Designing a minibinder against a fungal flavodoxin-like domain

The target is a flavodoxin-like domain-containing protein from Dikarya, and the sequence used here may be just one domain of it.

Target sequence: MAPKIAIVFYSMYGHIAKLAQAEKEGIEKAGGSVDLFQIPETLSADVLAKMHAPAQSADIPLLEDPAVLQEYDAFLLRHPHEIR

The binder is a minibinder of 94 residues.

Starting design: DFLNGGTPPILARLVGDEIEALLVIPRGQKLSDDIKQWILDNLKLVLRVYPNAKKMILRIRVMDGDRDKLKEIMDFLRKELASEKNIETIIKEN

A model of the two together, with the target as the first chain:
């Protein structure tokens, strides 16, 4: 039975999304199954505009209820920290 | 680059009624107060995913082998997670 893995991330500028996609590909190459989730944006549109942040991708589902992660054999959390 | 601007990754799963978690601290990652707080917040999210778990076994791997950094984060997390009264947390070096 192939392991079912969730990768949960937030990526304001796309860098963490690229990392999550690479991790998904690596796990799939090793025989696992991966679903990606992104953490919903909580910053206001005004703040995001000031930070020049693009809209979150529509292609990756939002993690609205963390309990959905119980459906997976394991999950990986990747959440950015702005170093500035 | 594995953690370009992100928090150290956490892998988690539930085995029986115990959470197995792995925290990886990448080479060169500084343990600022902000980074430690984000690690704590992410571990609290793990606890929310599995609210009925009785124990969490948290393993920590510091990729550059810095023993002082390992002690610092273990001491911080033991102190901060002690307030989680519904779950026993055991923190180990990986």
């Amino acid at each position: 039975m192939a392991p079912k893995i969730a990768i949960v991330f937030y990526s304001m500028y796309g860098h963490i999304a690229k990392l999550a996609q690479a991790e998904k590909e690596g796990i799939e190459k090793a025989g696992g199954s991966v679903d990606l989730f992104q953490i919903p944006e909580t910053l206001s549109a005004d703040v995001l505009a000031k930070m020049h942040a693009p809209a979150q991708s529509a292609d990756i589902p939002l993690l609205e209820d963390p309990a959905v992660l119980q459906e997976y054999d394991a999950f990986l959390l990747r959440h950015p920290h702005e170093i500035r | 680059d594995f953690l370009n601007g992100g928090t150290p990754p956490i892998l988690a799963r539930l085995v029986g009624d115990e959470i197995e978690a792995l925290l990886v601290i990448p080479r060169g990652q500084k343990l600022s107060d902000d980074i430690k707080q984000w690690i704590l917040d992410n571990l609290k999210l793990v606890l929310r995913v599995y609210p009925n778990a009785k124990k969490m076994i948290l393993r920590i791997r510091v990729m550059d082998g810095d023993r002082d950094k390992l002690k610092e984060i273990m001491d911080f997390l033991r102190k901060e997670l002690a307030s989680e009264k519904n779950i026993e947390t055991i923190i180990k070096e990986n």

The site centres on a target strand made of A74, F75, L76, L77 and R78, which leads into a loop of H79, P80 and H81. Nearby are the loop residues Y72 and D73 and the helical residues I16, L19, E23, P66, L69 and Q70. All structures and binding effects described here are computed, and however plausible they look, none has been measured.

In the starting design, the binder's first strand pairs with the target strand through backbone hydrogen bonds, from binder I10 to target L77 and from binder A12 to target F75. The binder's first helix lies alongside, with W38 on target H79 and P80, and N42, L45, V46 and V49 covering a hydrophobic patch of target P66, L69, F75 and L77. This design is the current lead to begin with, and each new design is made from the current lead and compared with it. Swap positions always refer to the binder.

The first design swaps D to H at position 1, G to A at position 6, L to V at position 11 and L to M at position 45. Predicted affinity stays about the same, so the swaps are not kept. In the helix, M45 holds on to target L77 but gives up P66, and in the strand the shorter V11 only grazes target L76. Loop positions 1 and 6 make little or no contact either way. The binder also shifts on the target, which makes the individual effects hard to separate.

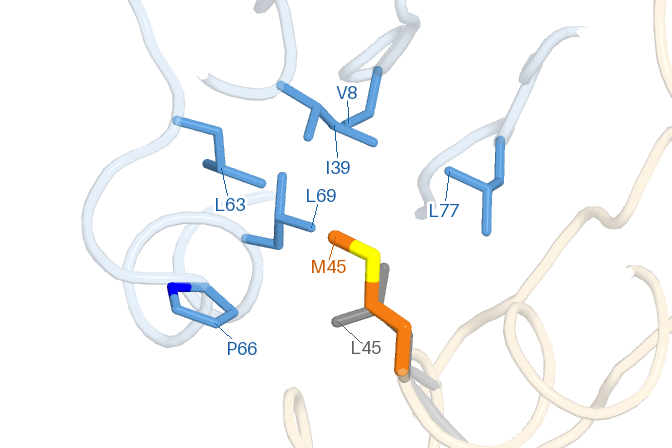
L to M at position 45 near target P66, L69 and L77, with the old side chain in gray, the new one in orange and target residues in blue. Dashes in these pictures mark polar contacts in a single prediction; the discussion ignores those that don't recur across predictions.

Design 2 swaps I to L at position 10 and D to H at position 34. It is an equally good predicted binder, and the lead stands. L10 keeps the backbone bond to target L77 and adds side-chain packing against it, to no evident benefit. Position 34, in the helix, has no lasting contact as either residue.

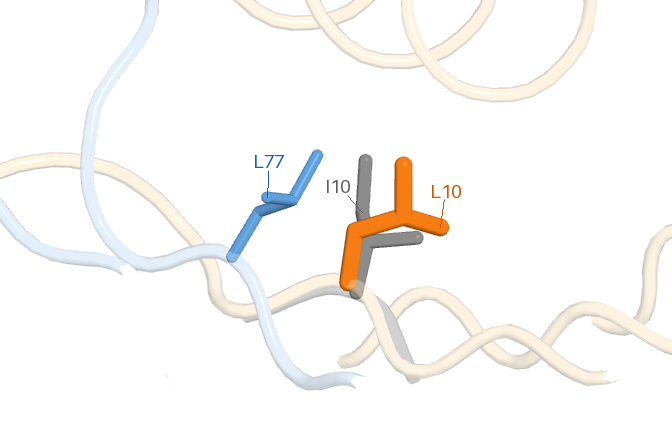
I to L at position 10, beside target L77.

With F to L at position 2 and V to F at position 49, design 3 is a poorer predicted binder. L2 loses the packing that the F2 ring had on target R78. V49 sat against target P66, L69 and F75 with a backbone hydrogen bond to Q70. The larger F49 reaches target V8 and L63 as well, but the Q70 bond goes, and binder L45 comes off P66. Extra hydrophobic reach may come at the expense of the helix's fit.

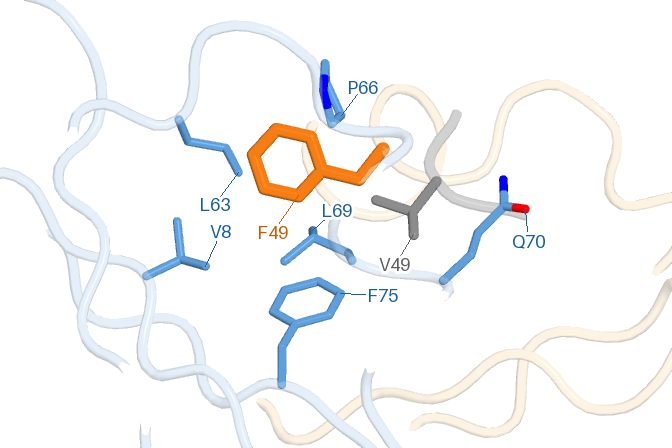
V to F at position 49 among target V8, L63, P66, L69, Q70 and F75.

Design 4 changes the same pair, F to E at position 2 and V to L at position 49, and predicted affinity falls sharply. The complex cannot be modelled reliably, so there are no new contacts to compare. Either the charge replacing an aromatic ring or the longer side chain on the hydrophobic patch could be responsible.

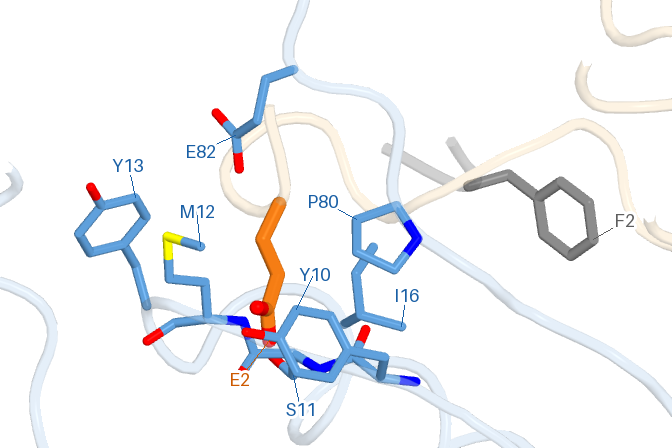
F to E at position 2, laid onto the earlier design's pose, near target Y13, I16, P80 and E82.

Design 5 carries L to V at position 3, G to Y at position 5, L to M at position 11 and V to A at position 49. It is inferior by the computed score. A49 keeps the same partners as valine, M11 still rests on target L76, V3 stays free, and Y5 only brushes target I16, P80 and H81. The contacts offer no clear cause, though alanine may fill the patch less fully.

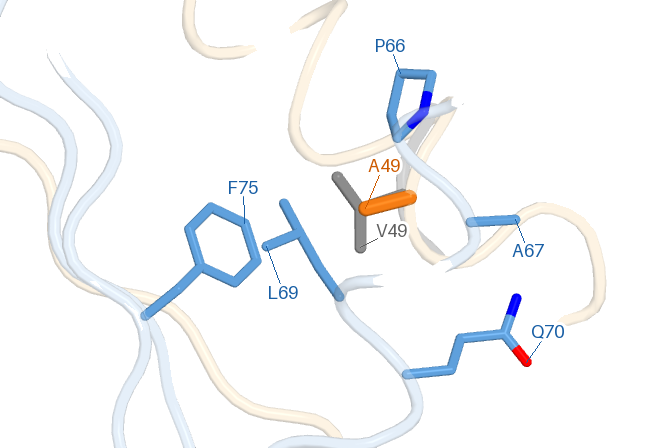
V to A at position 49, facing target P66, L69, Q70 and F75.

Design 6 swaps two strand residues, I to Y at position 10 and R to M at position 13, and is a much poorer predicted binder. Y10 retains the backbone bond to target L77 and also packs against it, while M13 lies on target A74 as the arginine did. These contacts do not account for the drop.

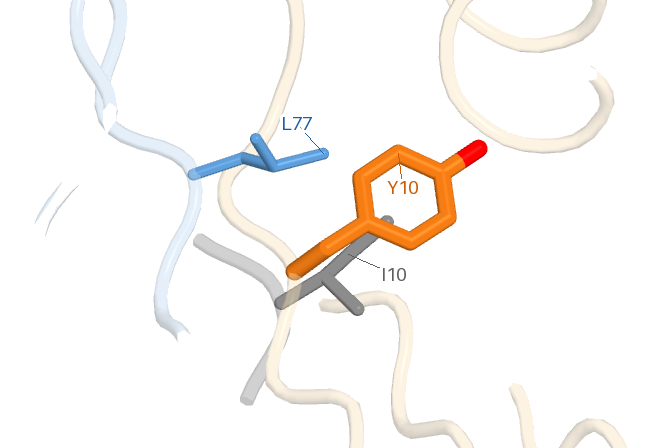
I to Y at position 10, beside target L77.

In design 7, with P to Y at position 9 and I to L at position 10, predicted affinity rises, and this becomes the current lead. P9 touched only target R78, whereas Y9 spans L76 and R78, and L10 again packs on target L77. Binder L3 now reaches target L76, and binder T7 gains hydrogen bonds to R78. Since leucine at position 10 brought no gain in design 2, tyrosine is the likelier contributor. Its ring can cover both a leucine and the aliphatic stem of an arginine, and it suits a strand backbone better than proline does.

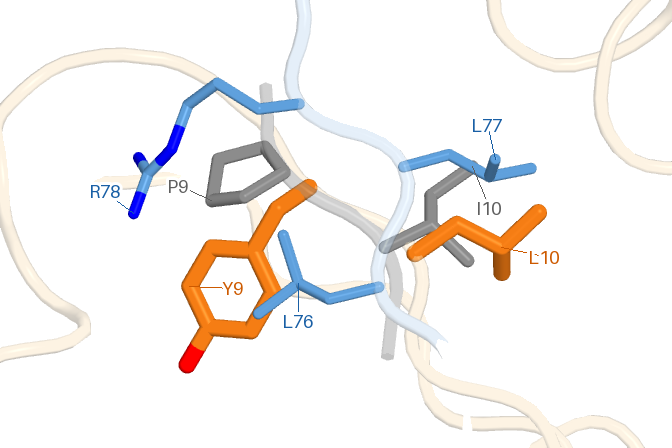
P to Y at position 9 and I to L at position 10, along target L76, L77 and R78.

Design 8 combines L to I at position 10, R to Y at position 13, V to F at position 46 and V to A at position 49. It is far inferior by the computed score. No dependable binding arrangement emerges. Both valines had rested on target F75, so enlarging one and shrinking the other may spoil the fit there, but the strand swaps cannot be ruled out.

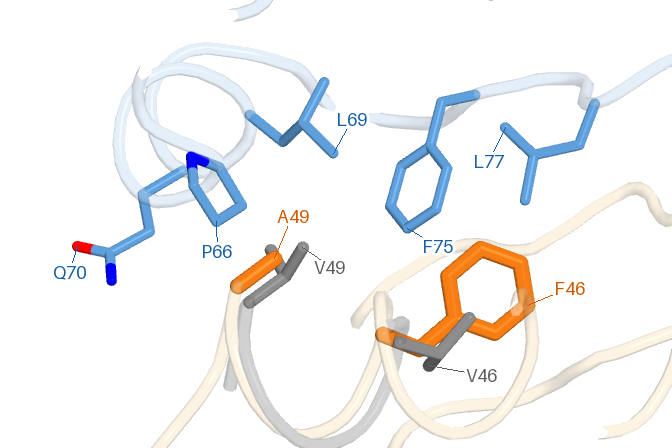
V to F at position 46 and V to A at position 49, near target P66, L69, F75 and L77.

Design 9 swaps P to I at position 8 and L to I at position 11. Predicted affinity holds level, and the lead is retained. In the loop, I8 keeps the backbone bond to target H79 but loses the proline's packing on it. I11 covers target L76 as leucine did, suggesting that either branched hydrophobic residue serves.

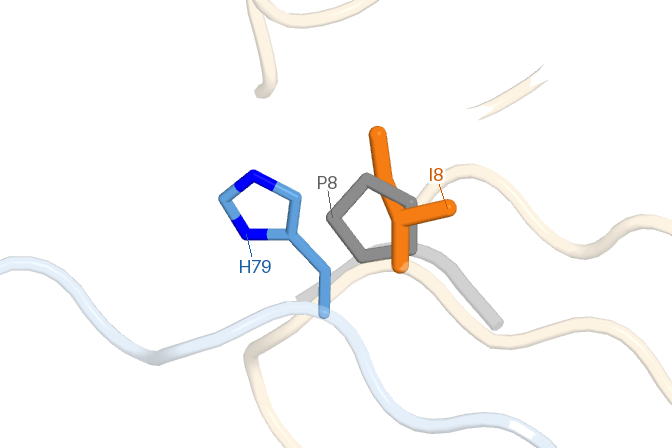
P to I at position 8, next to target H79.

Design 10 makes the swaps D to S at position 1 and D to S at position 34. It is a better predicted binder and takes over as the current lead. Position 1 has no lasting contact before or after. S34 gives up a hydrogen bond that D34 made to target H79 in the previous lead, and binder L3 leaves target L76. The contacts therefore do not explain the gain. Removing two negative charges may help, but neither swap is tested alone.

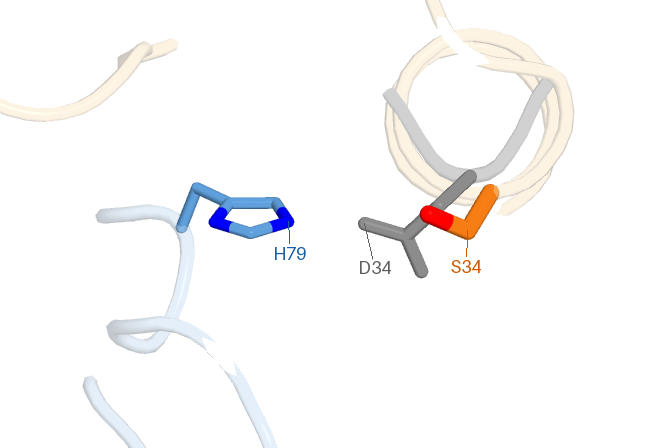
D to S at position 34, near target H79.

With L to I at position 10 and D to E at position 68, design 11 is on a par with the current lead by the computed score and is not kept. I10 drops the side-chain packing on target L77 while preserving the backbone bond. Position 68, in the binder's second helix, makes no steady contact in either form.

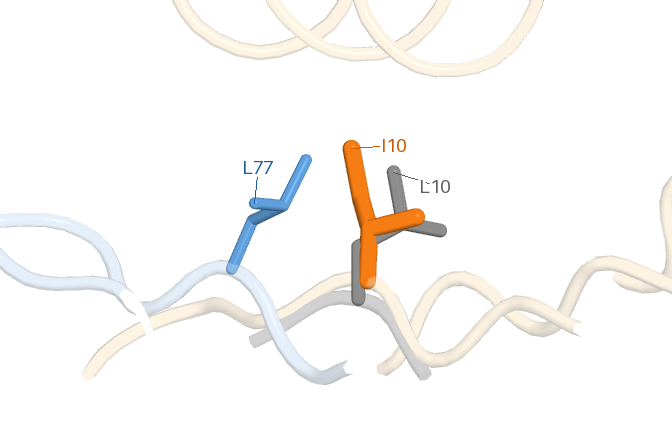
L to I at position 10, beside target L77.

Design 12 swaps V to W at position 46 and V to M at position 49, and predicted affinity falls steeply. W46 extends from target F75 onto L77. M49 keeps target P66 and the Q70 bond but loses its packing on L69, Q70 and F75. Binder L10 and L45 both come off target L77, and binder W38 leaves P80. The added bulk probably displaces neighbours that were already well seated.

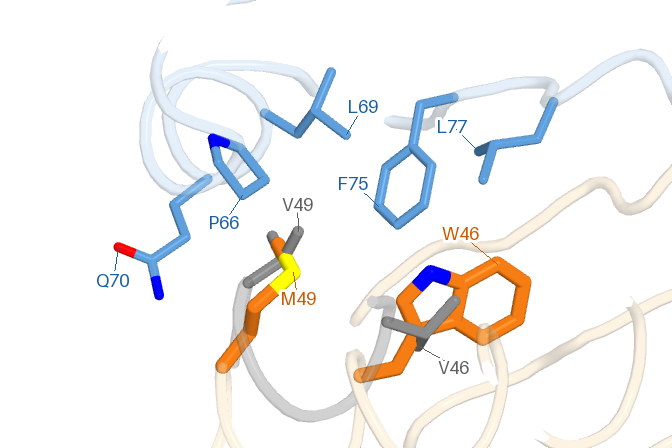
V to W at position 46 and V to M at position 49, with target P66, L69, Q70, F75 and L77.

Design 13 pairs L to I at position 10 with M to L at position 56. It is neither a better nor a poorer predicted binder, so the lead stays. Position 56, in the third strand, does not engage the target, and losing the packing between position 10 and target L77 again has no apparent cost.

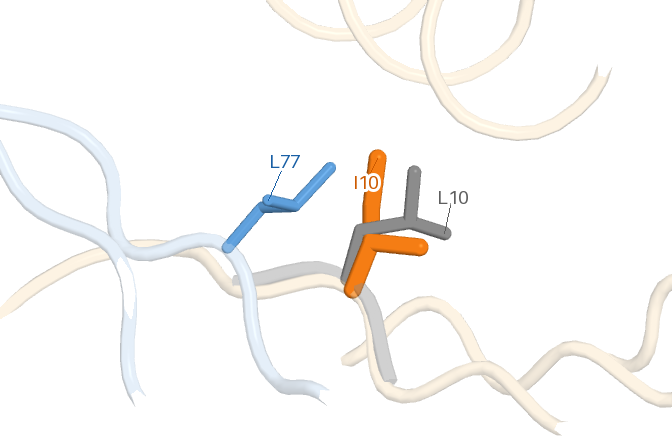
L to I at position 10, shown with target L77.

Design 14 swaps L to I at position 10, I to V at position 35, P to A at position 51 and L to V at position 58. It is superior by the computed score, and all four swaps pass into the current lead. I10 keeps just the backbone bond to target L77, V35 draws back from target H79, and A51 loses the proline's faint touch on target Q70. Position 58 has no steady contact. Isoleucine brought no gain in designs 11 and 13, so the benefit probably involves the other swaps, perhaps through the binder's own fold. The contacts do not show how.

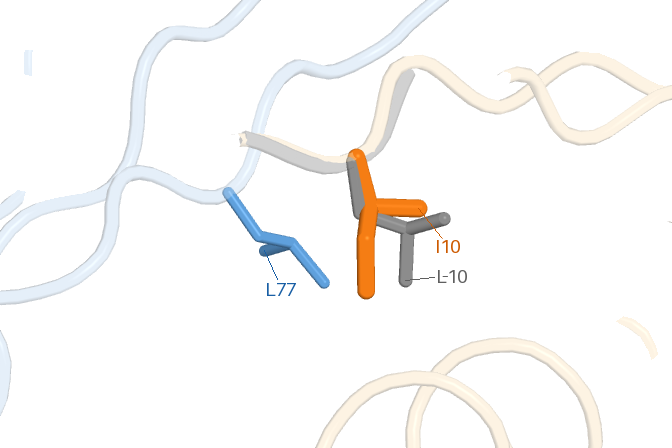
L to I at position 10, alongside target L77.

Design 15, with G to W at position 5 and V to W at position 49, is a far poorer predicted binder. W5 merely skims target L19 and E82. W49 reaches target L77 but loses Q70, backbone bond included. The binder shifts, and its L45 loses both target P66 and L77. As with phenylalanine here, a large ring appears to crowd out the neighbouring leucine.

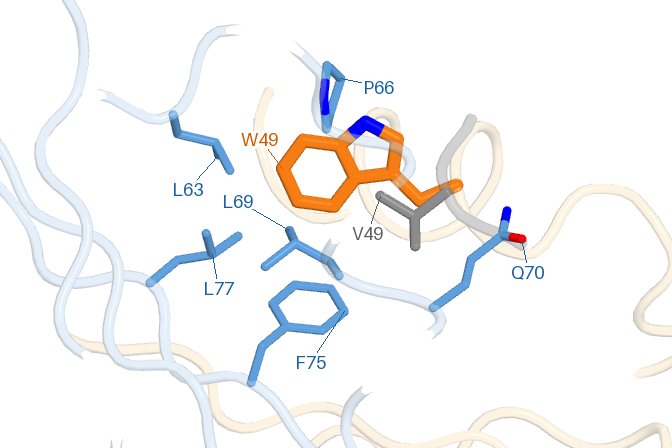
V to W at position 49 among target P66, L69, Q70, F75 and L77.

Design 16 swaps F to W at position 2 and R to Q at position 13. Predicted affinity is essentially unchanged, and the lead stands. F2 lies on target E23 in the current lead, and W2 spreads onto L19 and A22 as well, without a net gain. Q13 packs on target A74 as arginine did, suggesting that a positive charge is not essential there.

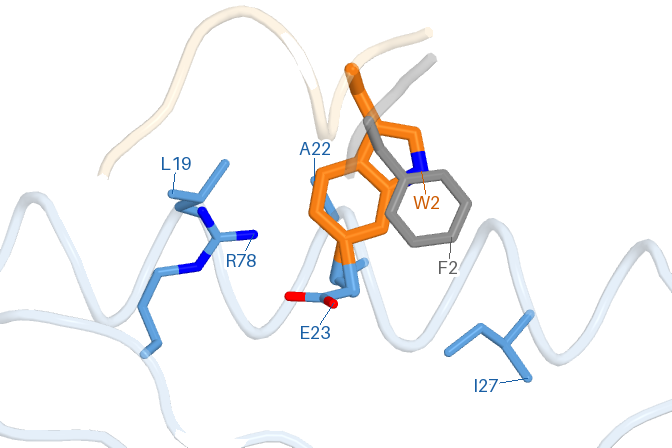
F to W at position 2, near target L19, A22 and E23.

In design 17, the swaps are A to Y at position 12 and N to Q at position 42. The result is markedly inferior by the computed score. Y12 keeps its backbone bond and packing with target F75 and extends onto L77, which Q42 touches as asparagine did. However, binder L45 loses target L77 and binder V49 loses F75. The larger residues likely intrude where the helix meets the patch, outweighing small gains at binder T7 and V35.

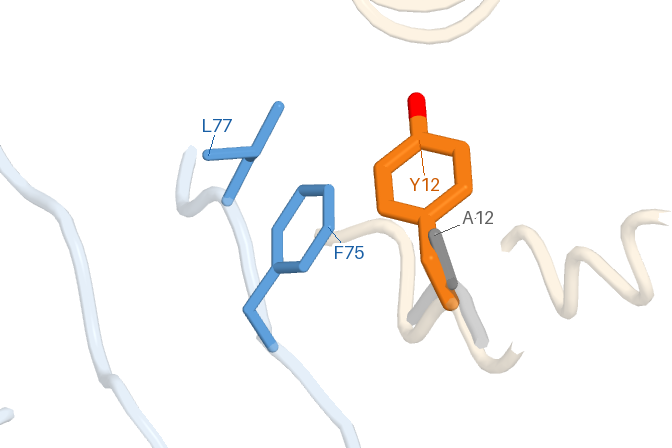
A to Y at position 12, against target F75 and L77.

The best overall is design 14, a far better predicted binder than the start, with a confidently modelled interface. It carries S1, Y9, S34, V35, A51 and V58, and position 10 is back to its original isoleucine.

Final design: SFLNGGTPYILARLVGDEIEALLVIPRGQKLSDSVKQWILDNLKLVLRVYANAKKMIVRIRVMDGDRDKLKEIMDFLRKELASEKNIETIIKEN

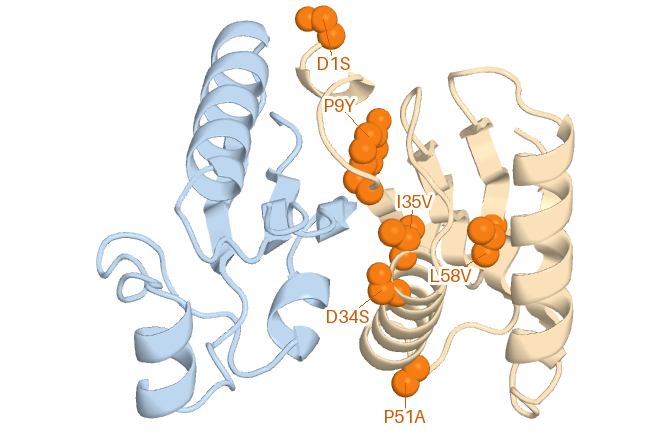
The whole final complex, with the target in pale blue, the binder in pale orange and side chains that differ from the start as orange spheres.

For this target, the predictions favor a binder strand that pairs with the target's backbone, with binder P8, I10 and A12 bonding to target H79, L77 and F75, and binder T7 adding hydrogen bonds to R78 and H79. They favor tyrosine at position 9 to span target L76 and R78, isoleucine or leucine at positions 10 and 11, and a small residue at position 12. Position 13, on target A74, appears to accept arginine or glutamine. In the helix, W38 covers target L77 through P80, while N42, L45, V46 and V49 fit the patch around target P66, L69, F75 and L77. Serines at positions 1 and 34 are favored as a pair, for reasons the contacts leave open.

The main thing the predictions disfavor is extra bulk over that patch, at binder positions 12, 46 and 49, where new contacts tend to displace existing ones. Valine is the safest choice at position 49, since every design that replaces it, even with the smaller alanine, is a poorer predicted binder, although each also carries other swaps.